Scientist: The target is the aggregation promoting factor surface protein from Lactobacillus: MYLPQNEDLSLLFTALYTAHSGISNSQYRKYYGRLSASERAAKLWIAKRESGYNYHARNGKYYGRFQLDSSYLHGNYSVANQERTADRYVKGRYGSWAAAKRFWLAHNLY

The starting design is a 63-residue minibinder: DPYDDAVDFFTDDELIMLARLAIRKRKATGGNLSPEEQEIFRSIKRALRRRGLAEELRALEAA

This is the structural model for those sequences.
Amino acid sequence: MYLPQNEDLSLLFTALYTAHSGISNSQYRKYYGRLSASERAAKLWIAKRESGYNYHARNGKYYGRFQLDSSYLHGNYSVANQERTADRYVKGRYGSWAAAKRFWLAHNLY
Amino acid sequence: DPYDDAVDFFTDDELIMLARLAIRKRKATGGNLSPEEQEIFRSIKRALRRRGLAEELRALEAA
């Protein structure tokens, strides 16, 4: 889980609430709750940096919570497809969300 | 309570993490959470109890 320095309970509460926005409890468990703590923290870190957790964010050809190339979504912009596509892309390219975060820190993108 | 609805979205381990942070901050500040933080912590504790995690909460408070 992403944790800011000199943690503020109100700020962490708000960040977690925002991370749950636009996704059902069962979907959050499926795509985040089943990850290890370190993998979930890295995935949420990237989602925050890419879109502020927004499943509807657009920036040119990039779309959604993870700012994937929209062609990877094949016309399906649903929460489930964004989550599956991001997990597949990250596993295929970096092997893990932790590795994707390390790449992001080095290059300001993933 | 405005925080009770929000805490129902959180996973069990997220609730435990928030409770641990609240307890740590209270110890670090000499027992003084802000009024908003107290409301948040009360909602977190109610959620943990509703989920059957009262013993985990007691263990955190005892540590």
């Amino acid at each position: 889980m992403y944790l800011p320095q000199n943690e503020d309970l109100s700020l962490l509460f708000t960040a977690l609430y925002t991370a749950h926005s636009g996704i059902s409890n069962s979907q959050y468990r499926k795509y985040y709750g089943r990850l290890s703590a370190s993998e979930r923290a890295a995935k949420l870190w990237i989602a925050k940096r890419e879109s502020g957790y927004n499943y509807h964010a657009r920036n040119g050809k990039y779309y959604g919570r993870f700012q994937l190339d929209s062609s990877y979504l094949h016309g399906n912009y649903s929460v489930a497809n964004q989550e599956r596509t991001a997990d597949r892309y990250v596993k295929g390219r970096y092997g893990s969300w932790a590795a994707a975060k390390r790449f992001w820190l080095a290059h300001n993108l993933y | 309570d405005p925080y009770d609805d929000a805490v129902d979205f959180f996973t069990d381990d997220e609730l435990i993490m928030l409770a641990r942070l609240a307890i740590r901050k209270r110890k670090a500040t000499g027992g003084n959470l802000s009024p908003e933080e107290q409301e948040i912590f009360r909602s977190i504790k109610r959620a943990l109890r509703r989920r059957g995690l009262a013993e985990e909460l007691r263990a955190l408070e005892a540590a």

Where do they meet?

Colleague: Mainly along a target helix carrying Leu9, Leu12, Phe13, Leu16, Tyr17 and His20. The target's acidic Glu7 and Asp8 lie on one side, its Tyr28 and Arg40 on the other. Every structure and binding outcome here is a prediction from a modelled interface, not a measurement. Each mutant is compared with the template, the best design so far.

Scientist: The binder's Phe10, in a loop, rests against the target's Phe13, Leu16, Tyr17 and His20. With F10V, would the binder be predicted to hold on more firmly?

Colleague: No, far less firmly, and the model finds no reliable placement for it. Valine is probably too small to cover the surface that the ring spans.

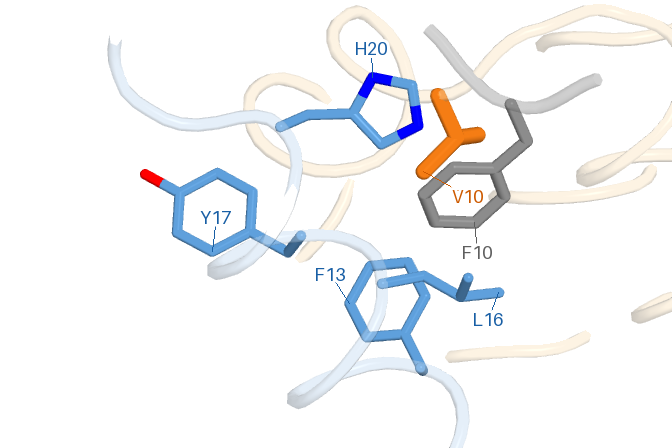
F10V beside the target's Phe13, Leu16, Tyr17 and His20, with the old side chain gray, the new one orange and target residues blue. In every panel, a dashed line is a polar contact in that particular model; a bond that most other predictions lack is treated as absent in the text.

Scientist: The binder's Ala6 touches the target's Phe13 and Tyr17, and its Leu21 touches the target's Glu7, Leu9 and Leu12. Do A6I and L21V together undermine the template's predicted binding?

Colleague: Yes, and the docking becomes uncertain. Isoleucine may crowd the target's rings, but this mutant cannot separate the two replacements.

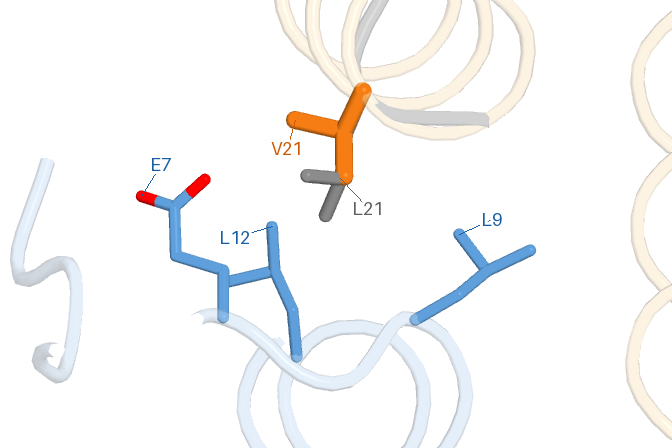
L21V overlaid on the template's pose, near the target's Glu7, Leu9 and Leu12.

Scientist: The binder's Asp13 forms a salt bridge with the target's Arg40. How does D13R stack up against the template?

Colleague: Behind it in predicted binding, with no dependable pose. Two positive charges would face each other, so repulsion probably takes the place of attraction.

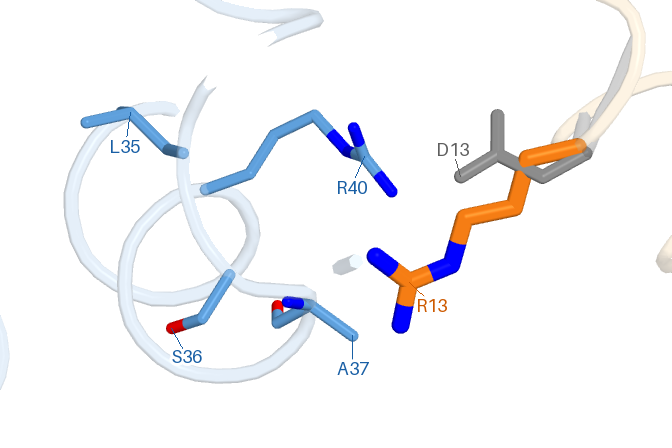
D13R overlaid on the template's pose, near the target's Ala37 and Arg40.

Scientist: The binder's Lys25 only grazes the target's Asp8. In which direction does K25R push predicted binding?

Colleague: Nowhere much, so lysine stays. Arginine hydrogen-bonds to the backbone of the target's Glu7, but either positive side chain seems to suit this acidic edge.

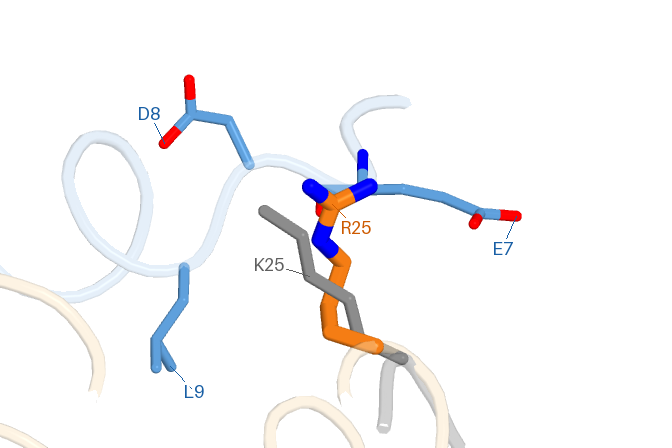
K25R near the target's Glu7, Asp8 and Leu9.

Scientist: The binder's Glu14 lies against the target's Leu16 and Tyr28 and hydrogen-bonds to its His20 and Tyr28. Does E14D, paired with F10L at the ring that covers the target helix, leave predicted binding unchanged?

Colleague: No, it falls steeply, and no trustworthy complex emerges. Aspartate keeps the charge but has less reach, while leucine lacks the broad aromatic face. Either could be responsible.

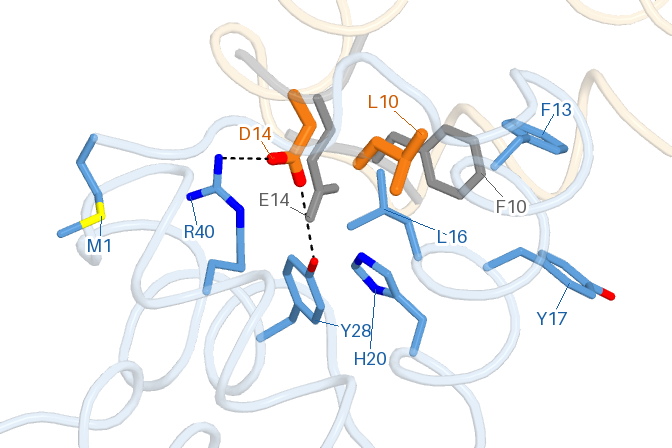
F10L and E14D among the target's Phe13, Leu16, Tyr17, His20 and Tyr28.

Scientist: Characterise the predicted outcome of E14L alone, replacing the hydrogen-bond partner of the target's His20 and Tyr28.

Colleague: Severely impaired binding, with the binder's position unresolved. Leucine can pack but cannot accept hydrogen bonds, which suggests that nonpolar contact is not enough here.

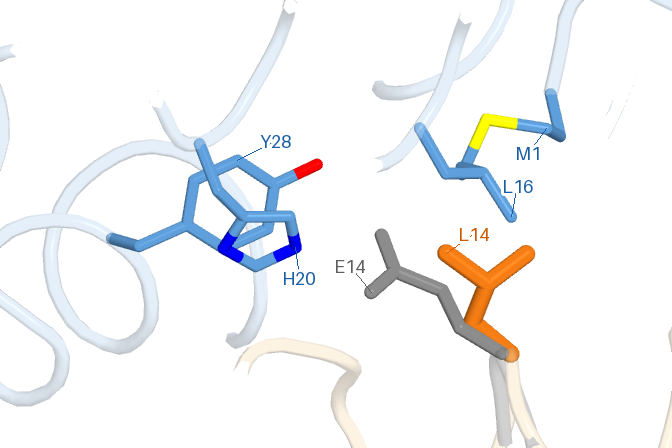
E14L overlaid on the template's pose, near the target's Leu16, His20 and Tyr28.

Scientist: In the binder's third helix, Ile40 sits against the target's Leu9, Ser10 and Phe13. Would I40Q give a firmer predicted hold?

Colleague: Yes, and this mutant becomes the template. Glutamine keeps the target's Ser10 and Phe13 but gives up Leu9, while the binder's Ile44 now reaches that same Phe13. Removing a branch close to the backbone may let the helix settle more comfortably.

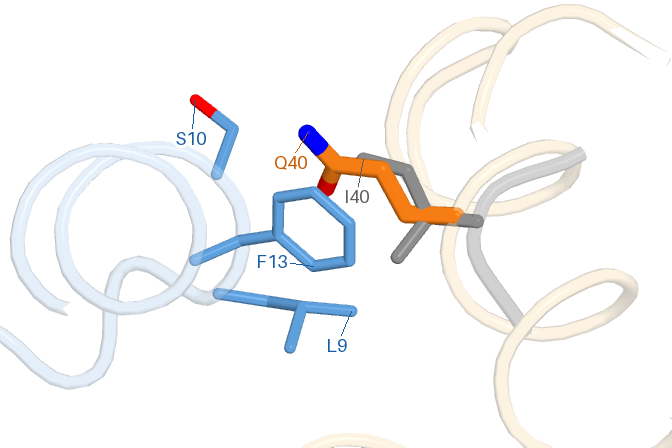
I40Q beside the target's Leu9, Ser10 and Phe13.

Scientist: The binder's Glu37 touches the target's Leu9, close to the like charge of its Asp8. Does E37L undermine the template's predicted binding?

Colleague: No, it keeps pace, and is not adopted. Leucine keeps the contact without the charge, and the binder's Glu14 gains a salt bridge to the target's Arg40. However, the binder's Leu18 and Ala22 lose the target's Phe13 and Leu9, respectively. Gains and losses may cancel.

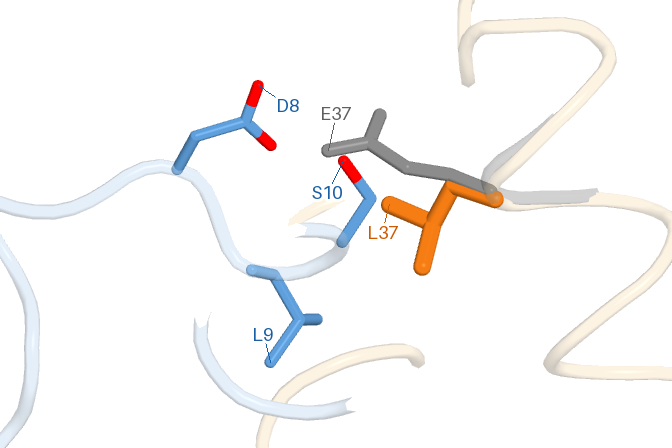
E37L near the target's Asp8, Leu9 and Ser10.

Scientist: The binder's Leu21 meets the target's Glu7, Leu9 and Leu12, and its Gln40 meets the target's Ser10 and Phe13. How does the L21Q and Q40L mutant stack up?

Colleague: Far behind the template in predicted binding. Gln21 still touches both target leucines and hydrogen-bonds to the backbone of the target's Asn6. Leu40 meets the target's Leu9 and Phe13, but the binder's Val7 and Ile44 both lose that ring. The cost could lie there, or in putting an amide against leucines.

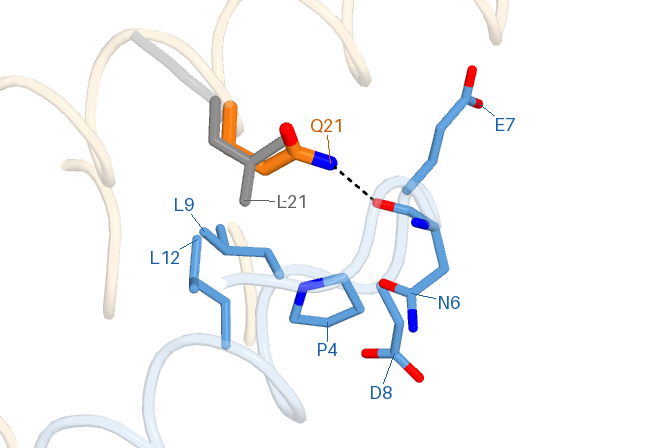
L21Q near the target's Asn6, Glu7, Leu9 and Leu12.

Scientist: The binder's Arg20 just brushes the target's Met1. Which way does R20N push predicted binding when combined with L21T, at the position facing the target's Glu7, Leu9 and Leu12?

Colleague: It stays about put, and so does the template. Asn20 has no lasting contact, and Thr21 keeps only the target's Leu9. Apparently neither long side chain is essential.

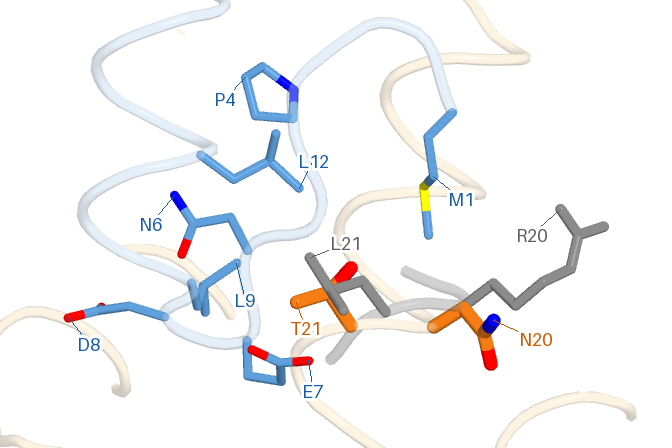
R20N and L21T near the target's Met1, Glu7, Leu9 and Leu12.

Scientist: Does E14Q, at the glutamate bonded to the target's His20 and Tyr28, leave predicted binding unchanged?

Colleague: No, it drops sharply, and the model cannot seat the binder with confidence. Glutamine has nearly the same shape, so the charged carboxylate itself seems to matter. It is a stronger hydrogen-bond acceptor, and the target's positive Arg40 is nearby.

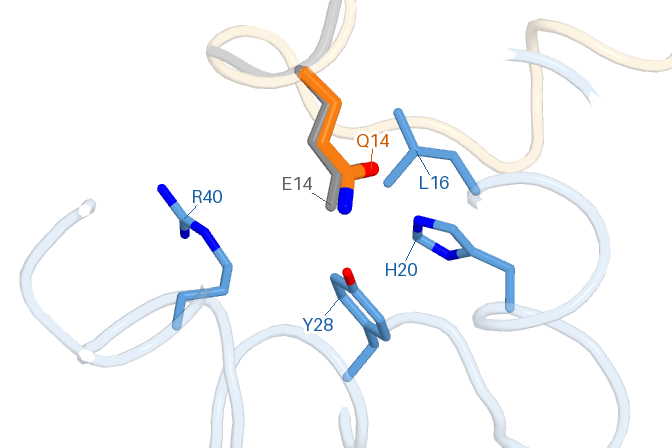
E14Q overlaid on the template's pose, near the target's Leu16, His20, Tyr28 and Arg40.

Scientist: The binder's Phe9 lies on the target's Tyr17 and His20, with a backbone hydrogen bond to that histidine. Characterise F9M together with L21V, which shortens the leucine facing the target's Glu7, Leu9 and Leu12.

Colleague: Improved predicted binding, and both replacements enter the template. Met9 preserves the phenylalanine's contacts. Val21 keeps the two target leucines and leaves Glu7, while the binder's Glu37 picks up the target's Ser10. These small shifts don't clearly explain the gain. They do show that Val21 can fit, which casts suspicion on A6I in the earlier pair.

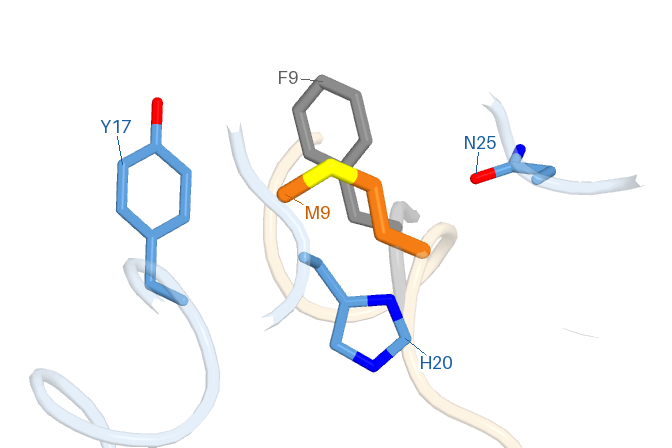
F9M beside the target's Tyr17, His20 and Asn25.

Scientist: With E14Y in place of the glutamate that bonds to the target's His20 and Tyr28, would the predicted hold be firmer?

Colleague: No, much weaker, without a credible pose. Tyrosine can hydrogen-bond, but it is bulky and uncharged. Like the other replacements here, it probably fails to put a carboxylate within reach of both partners.

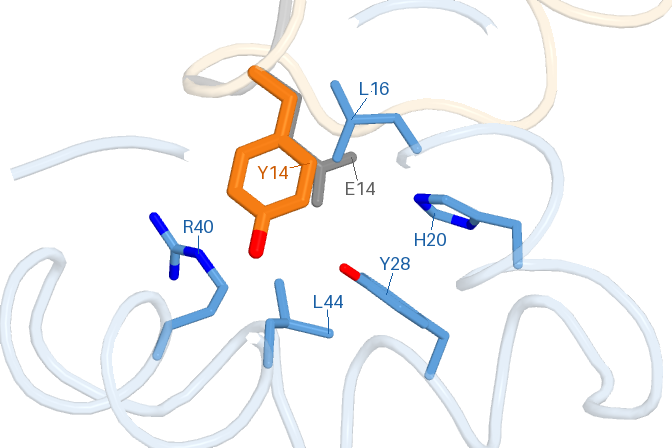
E14Y overlaid on the template's pose, near the target's Leu16, His20, Tyr28 and Arg40.

Scientist: The binder's Thr11, in the loop, touches the target's Tyr28, and its Ala22 touches the target's Leu9. Do T11L and A22G undermine the template's predicted binding?

Colleague: No, they build on it, and both are carried forward. Leu11 spans the target's Tyr28 and Arg40, while Gly22 hardly reaches the target's Leu9. The extra packing from leucine is a plausible source of the gain, though this pair doesn't isolate it.

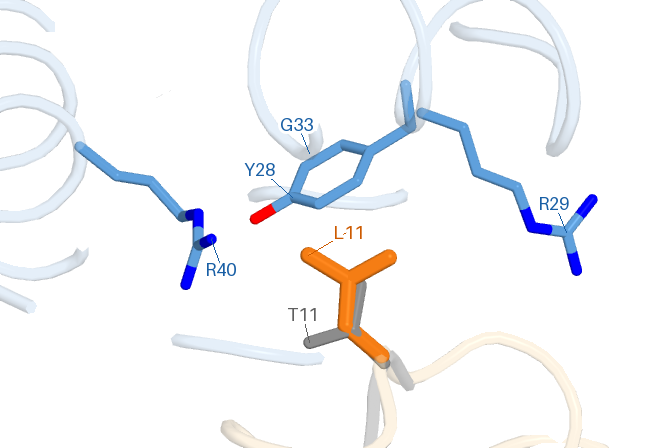
T11L near the target's Tyr28, Arg29, Gly33 and Arg40.

Scientist: The binder's Met9 lies on the target's Tyr17 and His20, and its Glu37 touches the target's Leu9 and Ser10, near Asp8. How does M9I with E37S stack up?

Colleague: Roughly level in predicted binding, so the template stands. Ile9 keeps methionine's contacts. Ser37 still touches the target's Leu9, sheds the charge and hydrogen-bonds to the backbone of the target's Ser10. Meanwhile the binder's Lys25 loses a salt bridge it has in this template with the target's Asp8, perhaps offsetting any benefit.

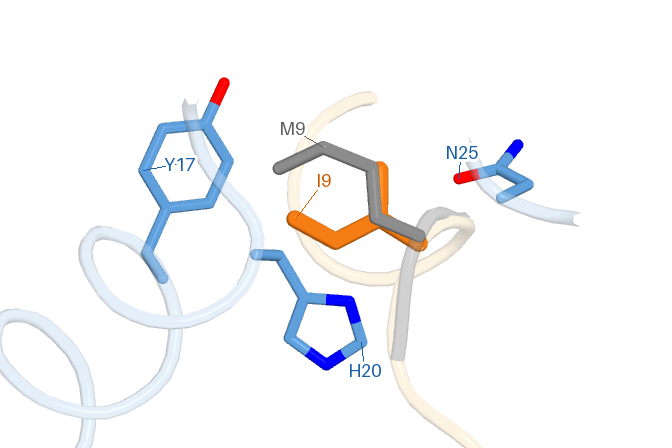
M9I beside the target's Tyr17, His20 and Asn25.

Scientist: M9F alone restores the original ring against the target's Tyr17 and His20. In which direction does it push predicted binding?

Colleague: Neither way to speak of, and methionine stays. Phenylalanine keeps both contacts and the backbone hydrogen bond, and adds the target's Asn25. The position seems tolerant, which hints that L21V contributes more than F9M in their joint mutant.

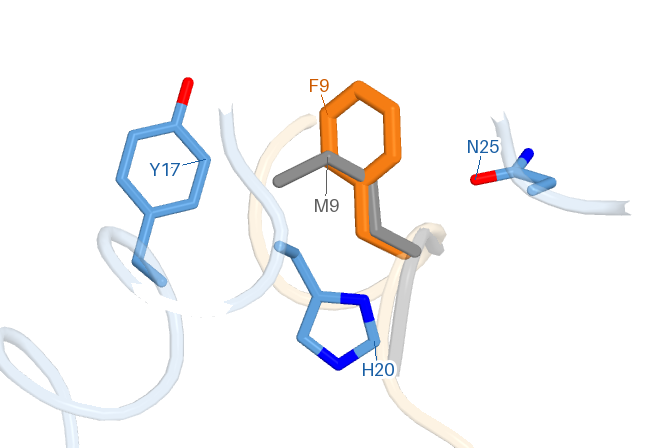
M9F beside the target's Tyr17, His20 and Asn25.

Scientist: The binder's Ala6 sits against the target's Phe13 and Tyr17, and its Leu11 against the target's Tyr28 and Arg40. Do A6T and L11T leave predicted binding unchanged?

Colleague: No, it goes far down, and neither is kept. Thr6 touches the same rings, while Thr11 keeps the target's Tyr28 but loses Arg40. That lost packing may contribute, as may a branched, polar side chain in alanine's place. Their shares are unknown.

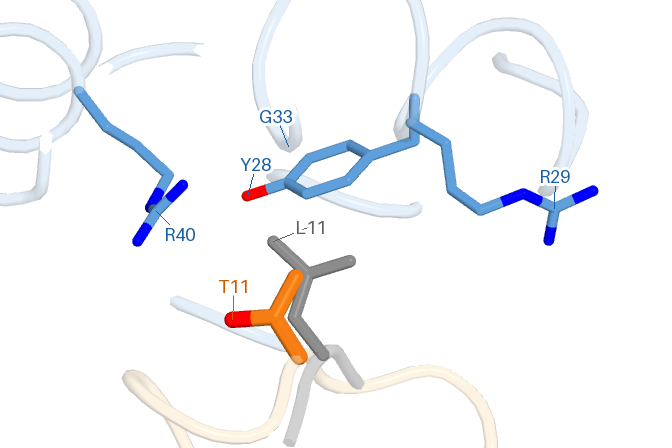
L11T near the target's Tyr28, Arg29, Gly33 and Arg40.

Scientist: Which design comes out best overall?

Colleague: The template carrying F9M, T11L, L21V, A22G and I40Q. It is predicted to bind far better than the start, with a confidently modelled interface. Its sequence is: DPYDDAVDMFLDDELIMLARVGIRKRKATGGNLSPEEQEQFRSIKRALRRRGLAEELRALEAA

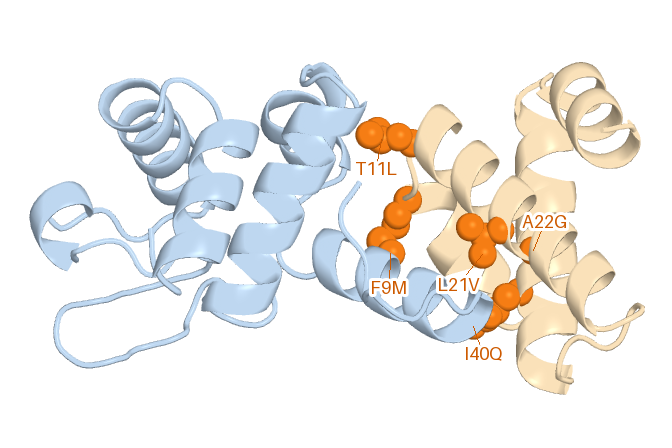
The final complex, with the target pale blue, the binder pale orange and side chains that differ from the start as orange spheres.

Scientist: What does this target want from a binder?

Colleague: The predictions favor a nonpolar face over the target helix, with precisely placed acids beside it. On the binder, that means Phe10 against the target's Phe13, Leu16, Tyr17 and His20, Glu14 bonded to the target's His20 and Tyr28, and Asp13 paired with the target's Arg40. The binder's Leu18, never varied, also lies across the target helix.

Around that core, they favor glutamine at binder position 40, by the target's Ser10 and Phe13. With less certainty, since the evidence comes from paired replacements, they favor leucine at binder position 11, valine at 21 and alanine at 6. Binder position 9 accepts several hydrophobic side chains, 25 takes lysine or arginine, and removing the charge at 37 brings no clear gain.

They argue against shrinking the binder's Phe10, putting a positive charge opposite the target's Arg40, and probably enlarging the binder's Ala6. Most consistently, they argue against replacing the binder's Glu14, even with a residue as similar as glutamine.